Q: The target is a bacterial 3′–5′ exonuclease, or one domain of it: MYTAADLENILFIDCETAPIAPSYDQLPARFQPLWDRKSQRYQDDTKRLSPQSLFEQKAGIHAEFAQIVCISAGYLRFDEGGIPHMTMKSYCGPDEASNLKEFGRMIDKYSAVKDGRYLCAHNGKEFDFPFLGRRFVIQQLPIPYLLRVQGRKPWETQFIDTMELWKFGDYKSYTSLDLLTAVLDIPSPKDDMDGSQVASVFWKDRNYDRIQTYCEKDVISTAQVLLRMSRLPLIPMVEGAW

The starting minibinder is: MEELKAVREAVGMTDEEYAELQALAEEVLDRINKISFDDLVTQMVIKFPGFDPENEEQIQALQNLYIALKEAKAKQ

A: Every structure and outcome here is computed, and none is measured.

Q: Binder Val45, in helix 3, packs against target Lys109 and Tyr110, and loop residue Phe51 makes a backbone hydrogen bond to Lys109. Is Val45Ile+Phe51Leu something I'd regret ordering, binding-wise?

A: Probably; predicted binding gets worse. Leu51 keeps its bond, but Ile45 loses target Tyr110 and binder Val41 leaves target Val113. The longer side chain may fit less snugly.

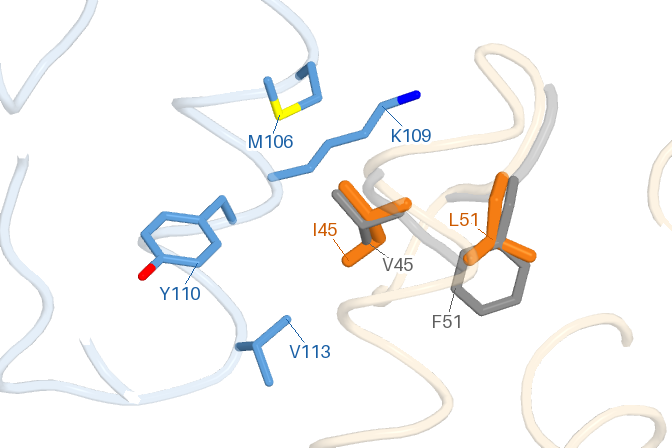
Val45Ile+Phe51Leu near target Lys109 and Tyr110, with old side chains gray, new ones orange and target residues blue. Only one of the repeated predictions is pictured each time, with dashes for its possible hydrogen bonds; a bond that most other predictions lack is treated as absent in the text.

Q: Binder Ile46, in helix 3, rests on target Tyr75, and the backbone of loop residue Pro49 bonds to target Lys109. What happens to affinity with Ile46Tyr+Pro49Ala?

A: Predicted affinity falls sharply, and no reliable pose emerges. Added bulk or a looser loop could be responsible.

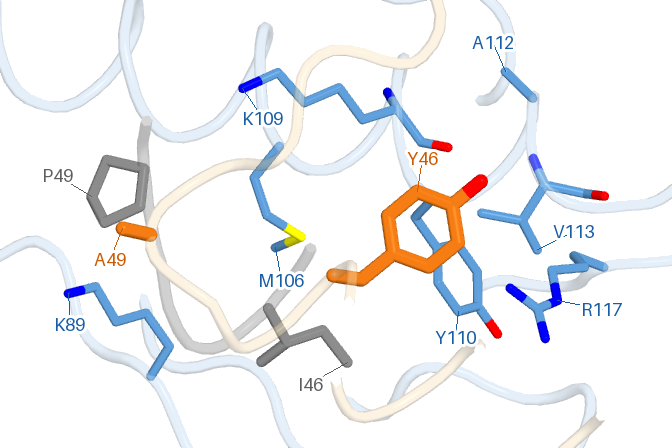
Ile46Tyr+Pro49Ala laid onto the earlier pose, near target Lys109 and Tyr110.

Q: Binder Lys47, in helix 3, touches target Thr87, while Ala61 in helix 4 has no steady contact. Is Lys47Arg+Ala61Val likely to make the binder stickier?

A: Yes, it's predicted to be stickier, and becomes the incumbent. Arg47 packs against and hydrogen-bonds to Thr87, and binder Gln43 switches its bond from target Arg77 to Thr87. Arginine's extra donors may suit that hydroxyl, though Val61, still off the interface, could contribute.

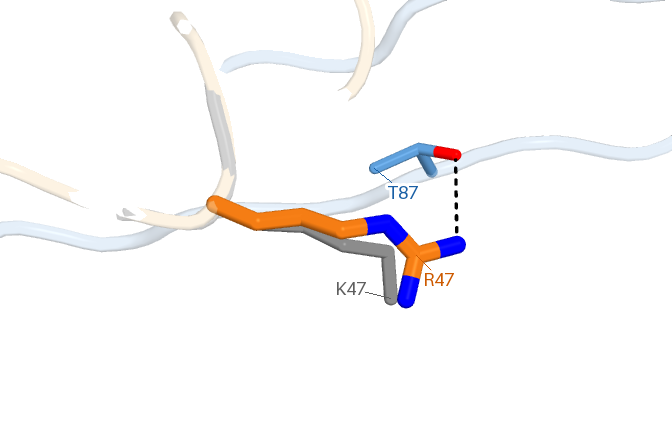
Lys47Arg beside target Thr87.

Q: Binder Ile46 sits on target Tyr75, and loop residue Glu54 grazes target Ala112. Briefly: Ile46Arg+Glu54Asp and binding?

A: It badly impairs predicted binding, leaving the pose uncertain. Putting a charge into a nonpolar contact is the likelier cause.

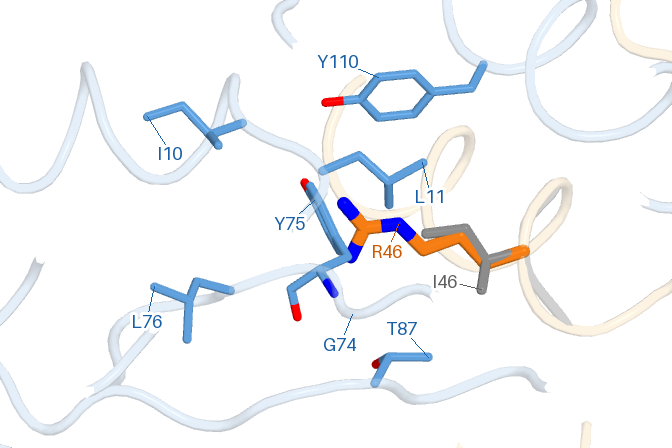
Ile46Arg laid onto the earlier pose, near target Leu11, Tyr75 and Thr87.

Q: Binder Arg47 bonds to target Thr87, and Pro49 to target Lys109. Is the Arg47Glu+Pro49Gln variant going to bind worse?

A: Yes, far worse in the prediction, with no dependable placement. Glutamate lacks arginine's donors and glutamine lacks proline's rigidity; either might matter.

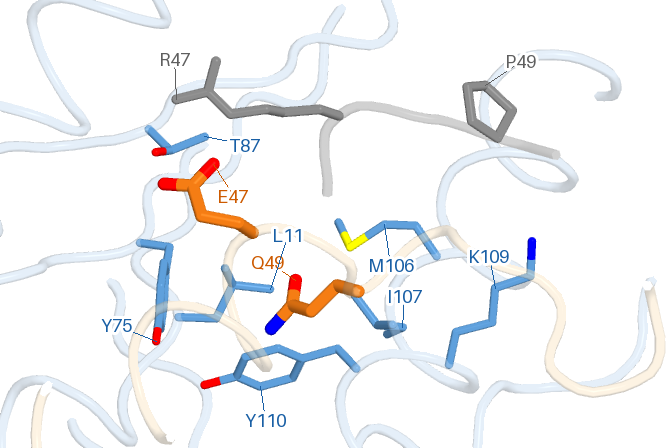
Arg47Glu+Pro49Gln laid onto the earlier pose, near target Thr87 and Lys109.

Q: Binder loop residue Ile35 has no steady contact, while Val45 meets target Lys109 and Tyr110. Assume Ile35Val+Val45Ala were introduced. Is binding predicted to drop?

A: Yes, it's predicted to drop. Val35 stays off the interface, and Ala45 touches only Lys109, probably being too short for Tyr110.

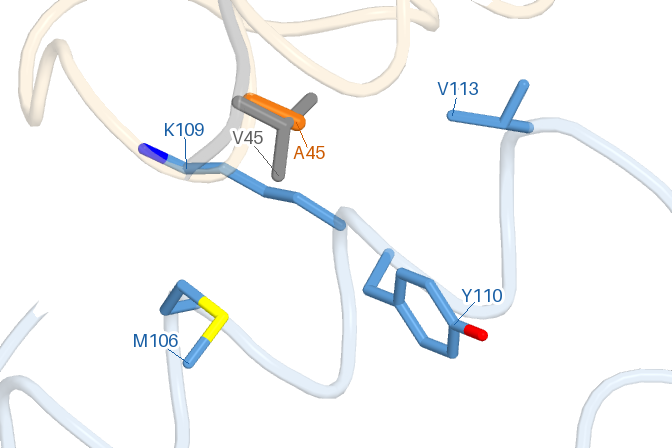
Val45Ala near target Lys109 and Tyr110.

Q: Binder loop residue Lys34 touches target Glu80. Thr42, in helix 3, packs against target Tyr75, Tyr110 and Arg117, also hydrogen-bonding to Arg117. Would I regret ordering Lys34Gly+Thr42Ser?

A: Probably; predicted binding gets much worse. Ser42 keeps the bond but packs only against Tyr75, suggesting threonine's methyl fills useful space. Gly34 also trades Glu80 for a backbone bond to target Arg77, so the blame may be shared.

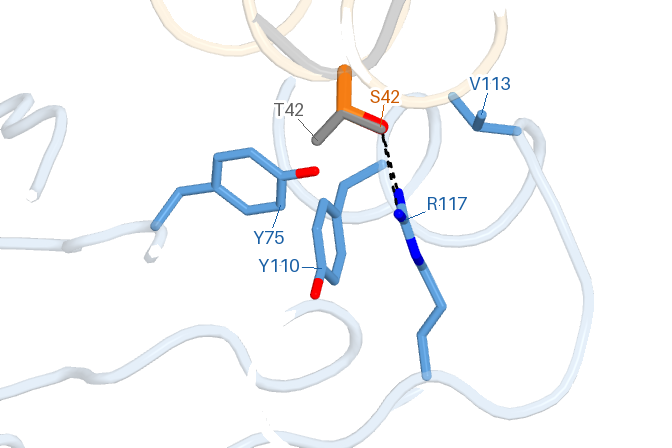
Thr42Ser among target Tyr75, Tyr110 and Arg117.

Q: Binder Val45 and Pro49 both contact target Lys109, and Val45 also meets Tyr110. What happens to affinity with Val45Gly+Pro49Gln?

A: Predicted affinity plunges, and the pose is unresolved. Glycine removes packing and may weaken the helix, while the loop loses its proline.

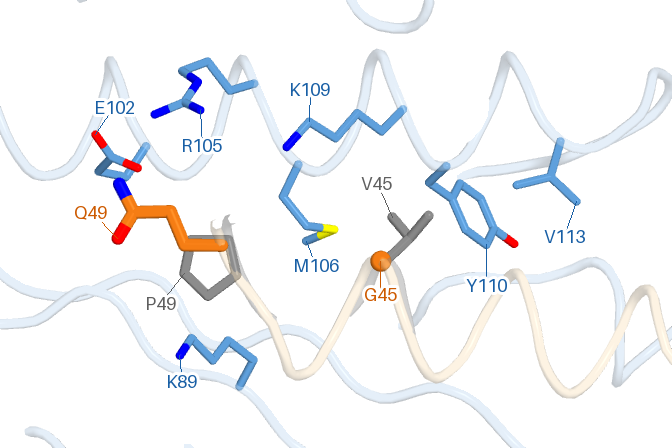
Val45Gly+Pro49Gln laid onto the earlier pose, near target Met106, Lys109 and Tyr110.

Q: Binder Asp38, in helix 3, leans on target Val113, and Pro49 bonds to target Lys109. Is Asp38Ala+Pro49Asn likely to be stickier?

A: No, it's predicted to be far less sticky, with no trustworthy pose. Any residue can offer a backbone carbonyl, so proline's role may be to hold it in position.

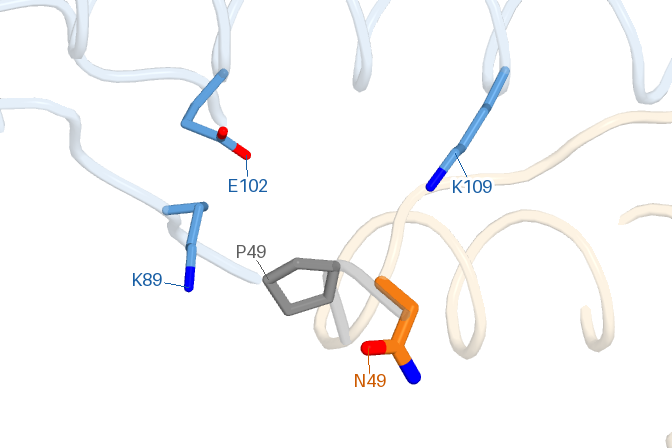
Pro49Asn laid onto the earlier pose, near target Lys89, Glu102 and Lys109.

Q: In the binder's loop, Phe51 has its backbone bond to target Lys109, and Pro53 lies against target Lys109 and Val113. Briefly: Phe51Gly+Pro53Asp and binding?

A: It severely impairs predicted binding. Gly51 keeps the bond and binder Gly50 gains one to target Arg105, but Asp53 makes no steady contact. Removing both rings probably costs packing and loop rigidity.

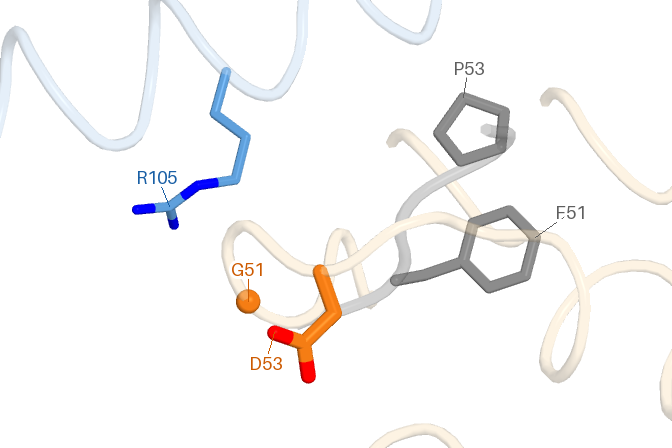
Phe51Gly+Pro53Asp near target Arg105, with the old binder laid onto the new pose.

Q: Binder Pro49 bonds to target Lys109, and Pro53 touches Lys109 and Val113. Will Pro49Trp+Pro53Asp bind worse?

A: Yes, the prediction is far worse and settles on no clear pose. Losing two prolines plausibly leaves the loop too flexible.

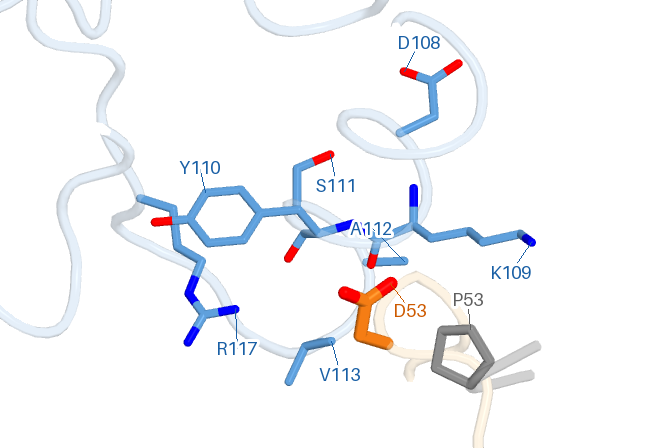
Pro53Asp laid onto the earlier pose, near target Lys109, Ala112 and Val113.

Q: Binder Asp38 touches target Val113, and Arg47 packs against and bonds to target Thr87. Assuming Asp38Glu+Arg47Asn, is binding predicted to drop?

A: Yes, it is. Glu38 only brushes target Val113 and Lys114, and Asn47 only skims target Thr87 and Lys89. Binder Gln43 loses its Thr87 bond too. Asparagine seems too short to replace arginine.

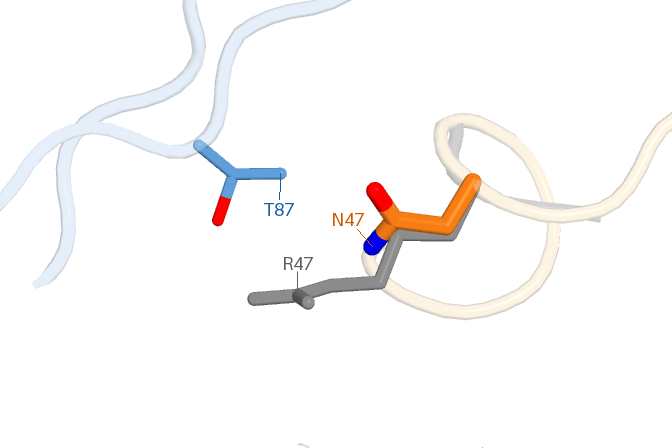
Arg47Asn beside target Thr87.

Q: Binder Gln43, in helix 3, touches target Tyr75 and bonds to Thr87, while Pro49 bonds to target Lys109. Would I regret ordering Gln43Leu+Pro49Ala?

A: Probably; predicted binding gets far worse, without a convincing pose. Leucine's side chain cannot hydrogen-bond, but losing the proline might alone explain this.

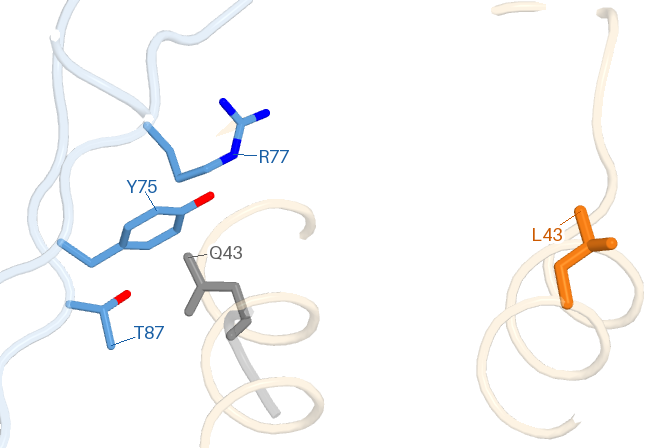
Gln43Leu laid onto the earlier pose, near target Tyr75, Arg77 and Thr87.

Q: Binder Lys34 rests on target Glu80, and neighbouring Ile35 has no steady contact. What happens to affinity with Lys34Tyr+Ile35Ala?

A: Predicted affinity rises, and both mutations join the incumbent. Tyr34 still meets Glu80, and Ala35 stays off the interface. Binder Asp39 is no longer near like-charged target Glu8, but binder Arg31 approaches like-charged target Arg77. The contacts don't clearly explain the gain.

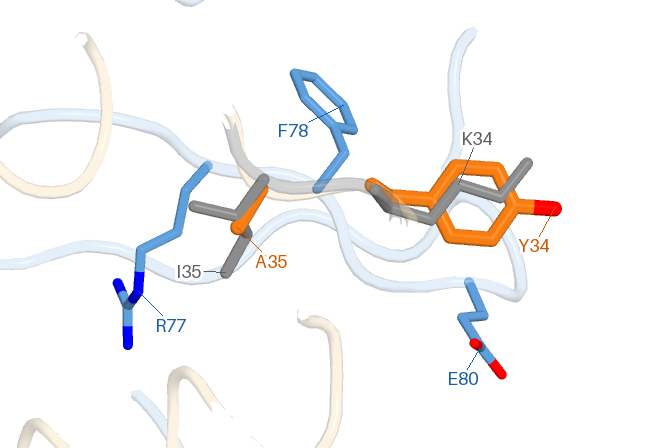
Lys34Tyr+Ile35Ala near target Arg77, Phe78 and Glu80.

Q: Binder Asp38 touches target Val113, and Val45 now packs against target Met106, Lys109 and Tyr110. Is Asp38Leu+Val45Ala likely to be stickier?

A: No, it's predicted to be less sticky. Leu38 keeps Val113, but Ala45 retains only Lys109, again suggesting alanine underfills this spot.

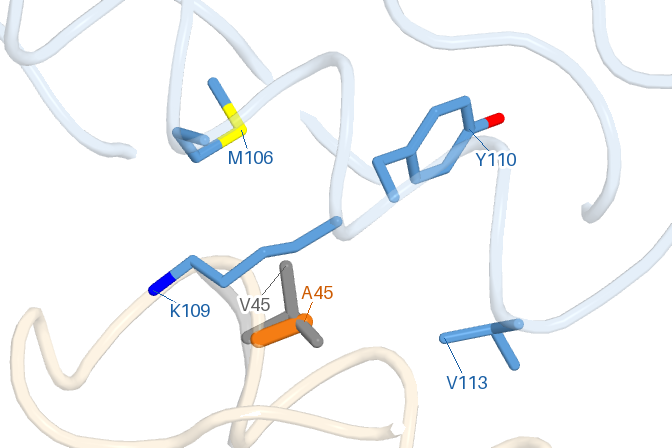
Val45Ala near target Met106, Lys109 and Tyr110.

Q: In the binder's helix 3, Val41 sits against target Val113, and Ile46 against target Tyr75. Briefly: Val41Glu+Ile46Tyr and binding?

A: It greatly impairs predicted binding. Tyr46 reaches target Leu11, Tyr75 and Thr87, but binder Glu27 loses its salt bridge to target Arg77. The ring may shift the binder, and Glu41 puts a charge against nonpolar Val113.

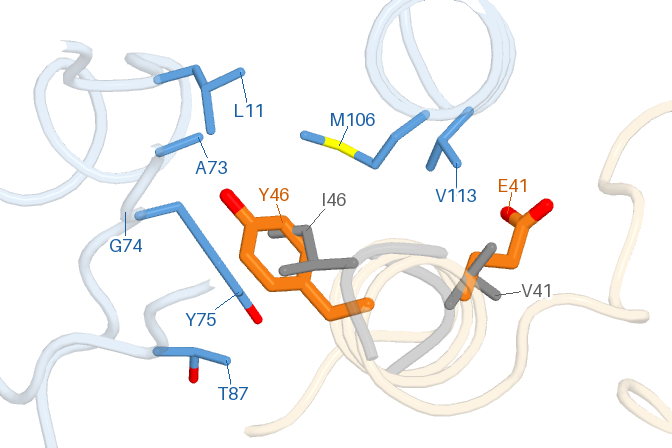
Val41Glu+Ile46Tyr near target Leu11, Tyr75, Thr87 and Val113.

Q: Binder Val41 contacts target Val113, and Pro49 bonds to target Lys109. Will Val41Asn+Pro49His bind worse?

A: Yes, much worse as modelled, with the placement in doubt. That matches every other Pro49 replacement, though asparagine may also suit Val113 poorly.

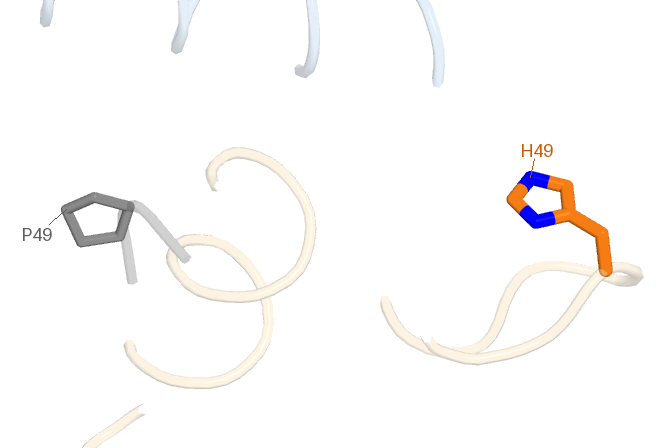
Pro49His laid onto the earlier pose, with no target residue close enough to draw.

Q: Binder Asp30, in helix 2, has no steady contact, and Ile46 packs against target Tyr75. Assuming Asp30His+Ile46Pro, is binding predicted to drop?

A: Yes, steeply, and no credible pose remains. Proline lacks the backbone hydrogen a helix needs, so it probably distorts helix 3.

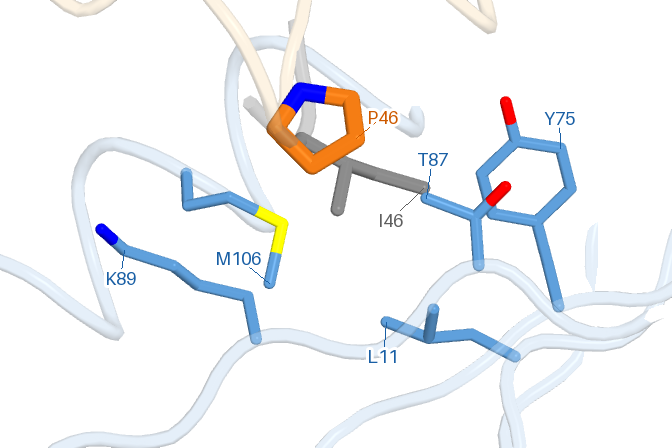
Ile46Pro near target Leu11, Tyr75 and Thr87.

Q: Which design comes out best?

A: The one carrying Lys34Tyr+Ile35Ala+Lys47Arg+Ala61Val, predicted to bind far better than the start, with a confidently modelled interface: MEELKAVREAVGMTDEEYAELQALAEEVLDRINYASFDDLVTQMVIRFPGFDPENEEQIQVLQNLYIALKEAKAKQ

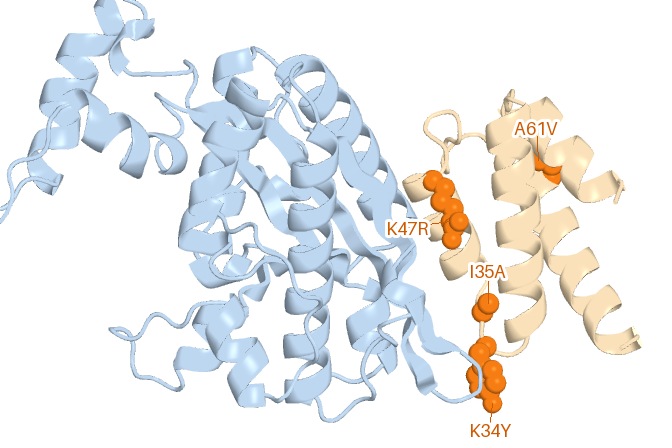
The final complex, with the target pale blue, the binder pale orange and the changed side chains as orange spheres.

Q: What does this target want from a binder?

A: The predictions favor compact, branched side chains along the binder's helix 3: Val41 against target Val113, Val45 against target Met106, Lys109 and Tyr110, and Ile46 against target Tyr75. Binder Thr42 supplies both packing and a hydrogen bond to target Arg117, while long polar side chains, Gln43 and Arg47, bond to target Thr87.

They also favor keeping the binder's Pro49, Phe51 and Pro53 loop around target Lys109. At the edge, the best design has Tyr34 on target Glu80 and retains Glu27's salt bridge to target Arg77.

The changes they disfavor are replacing either loop proline, shrinking binder positions 42, 45 or 47, lengthening 45, making 41 polar, and putting tyrosine, arginine or proline at 46. Every step paired two mutations, so these single-position preferences remain inferences.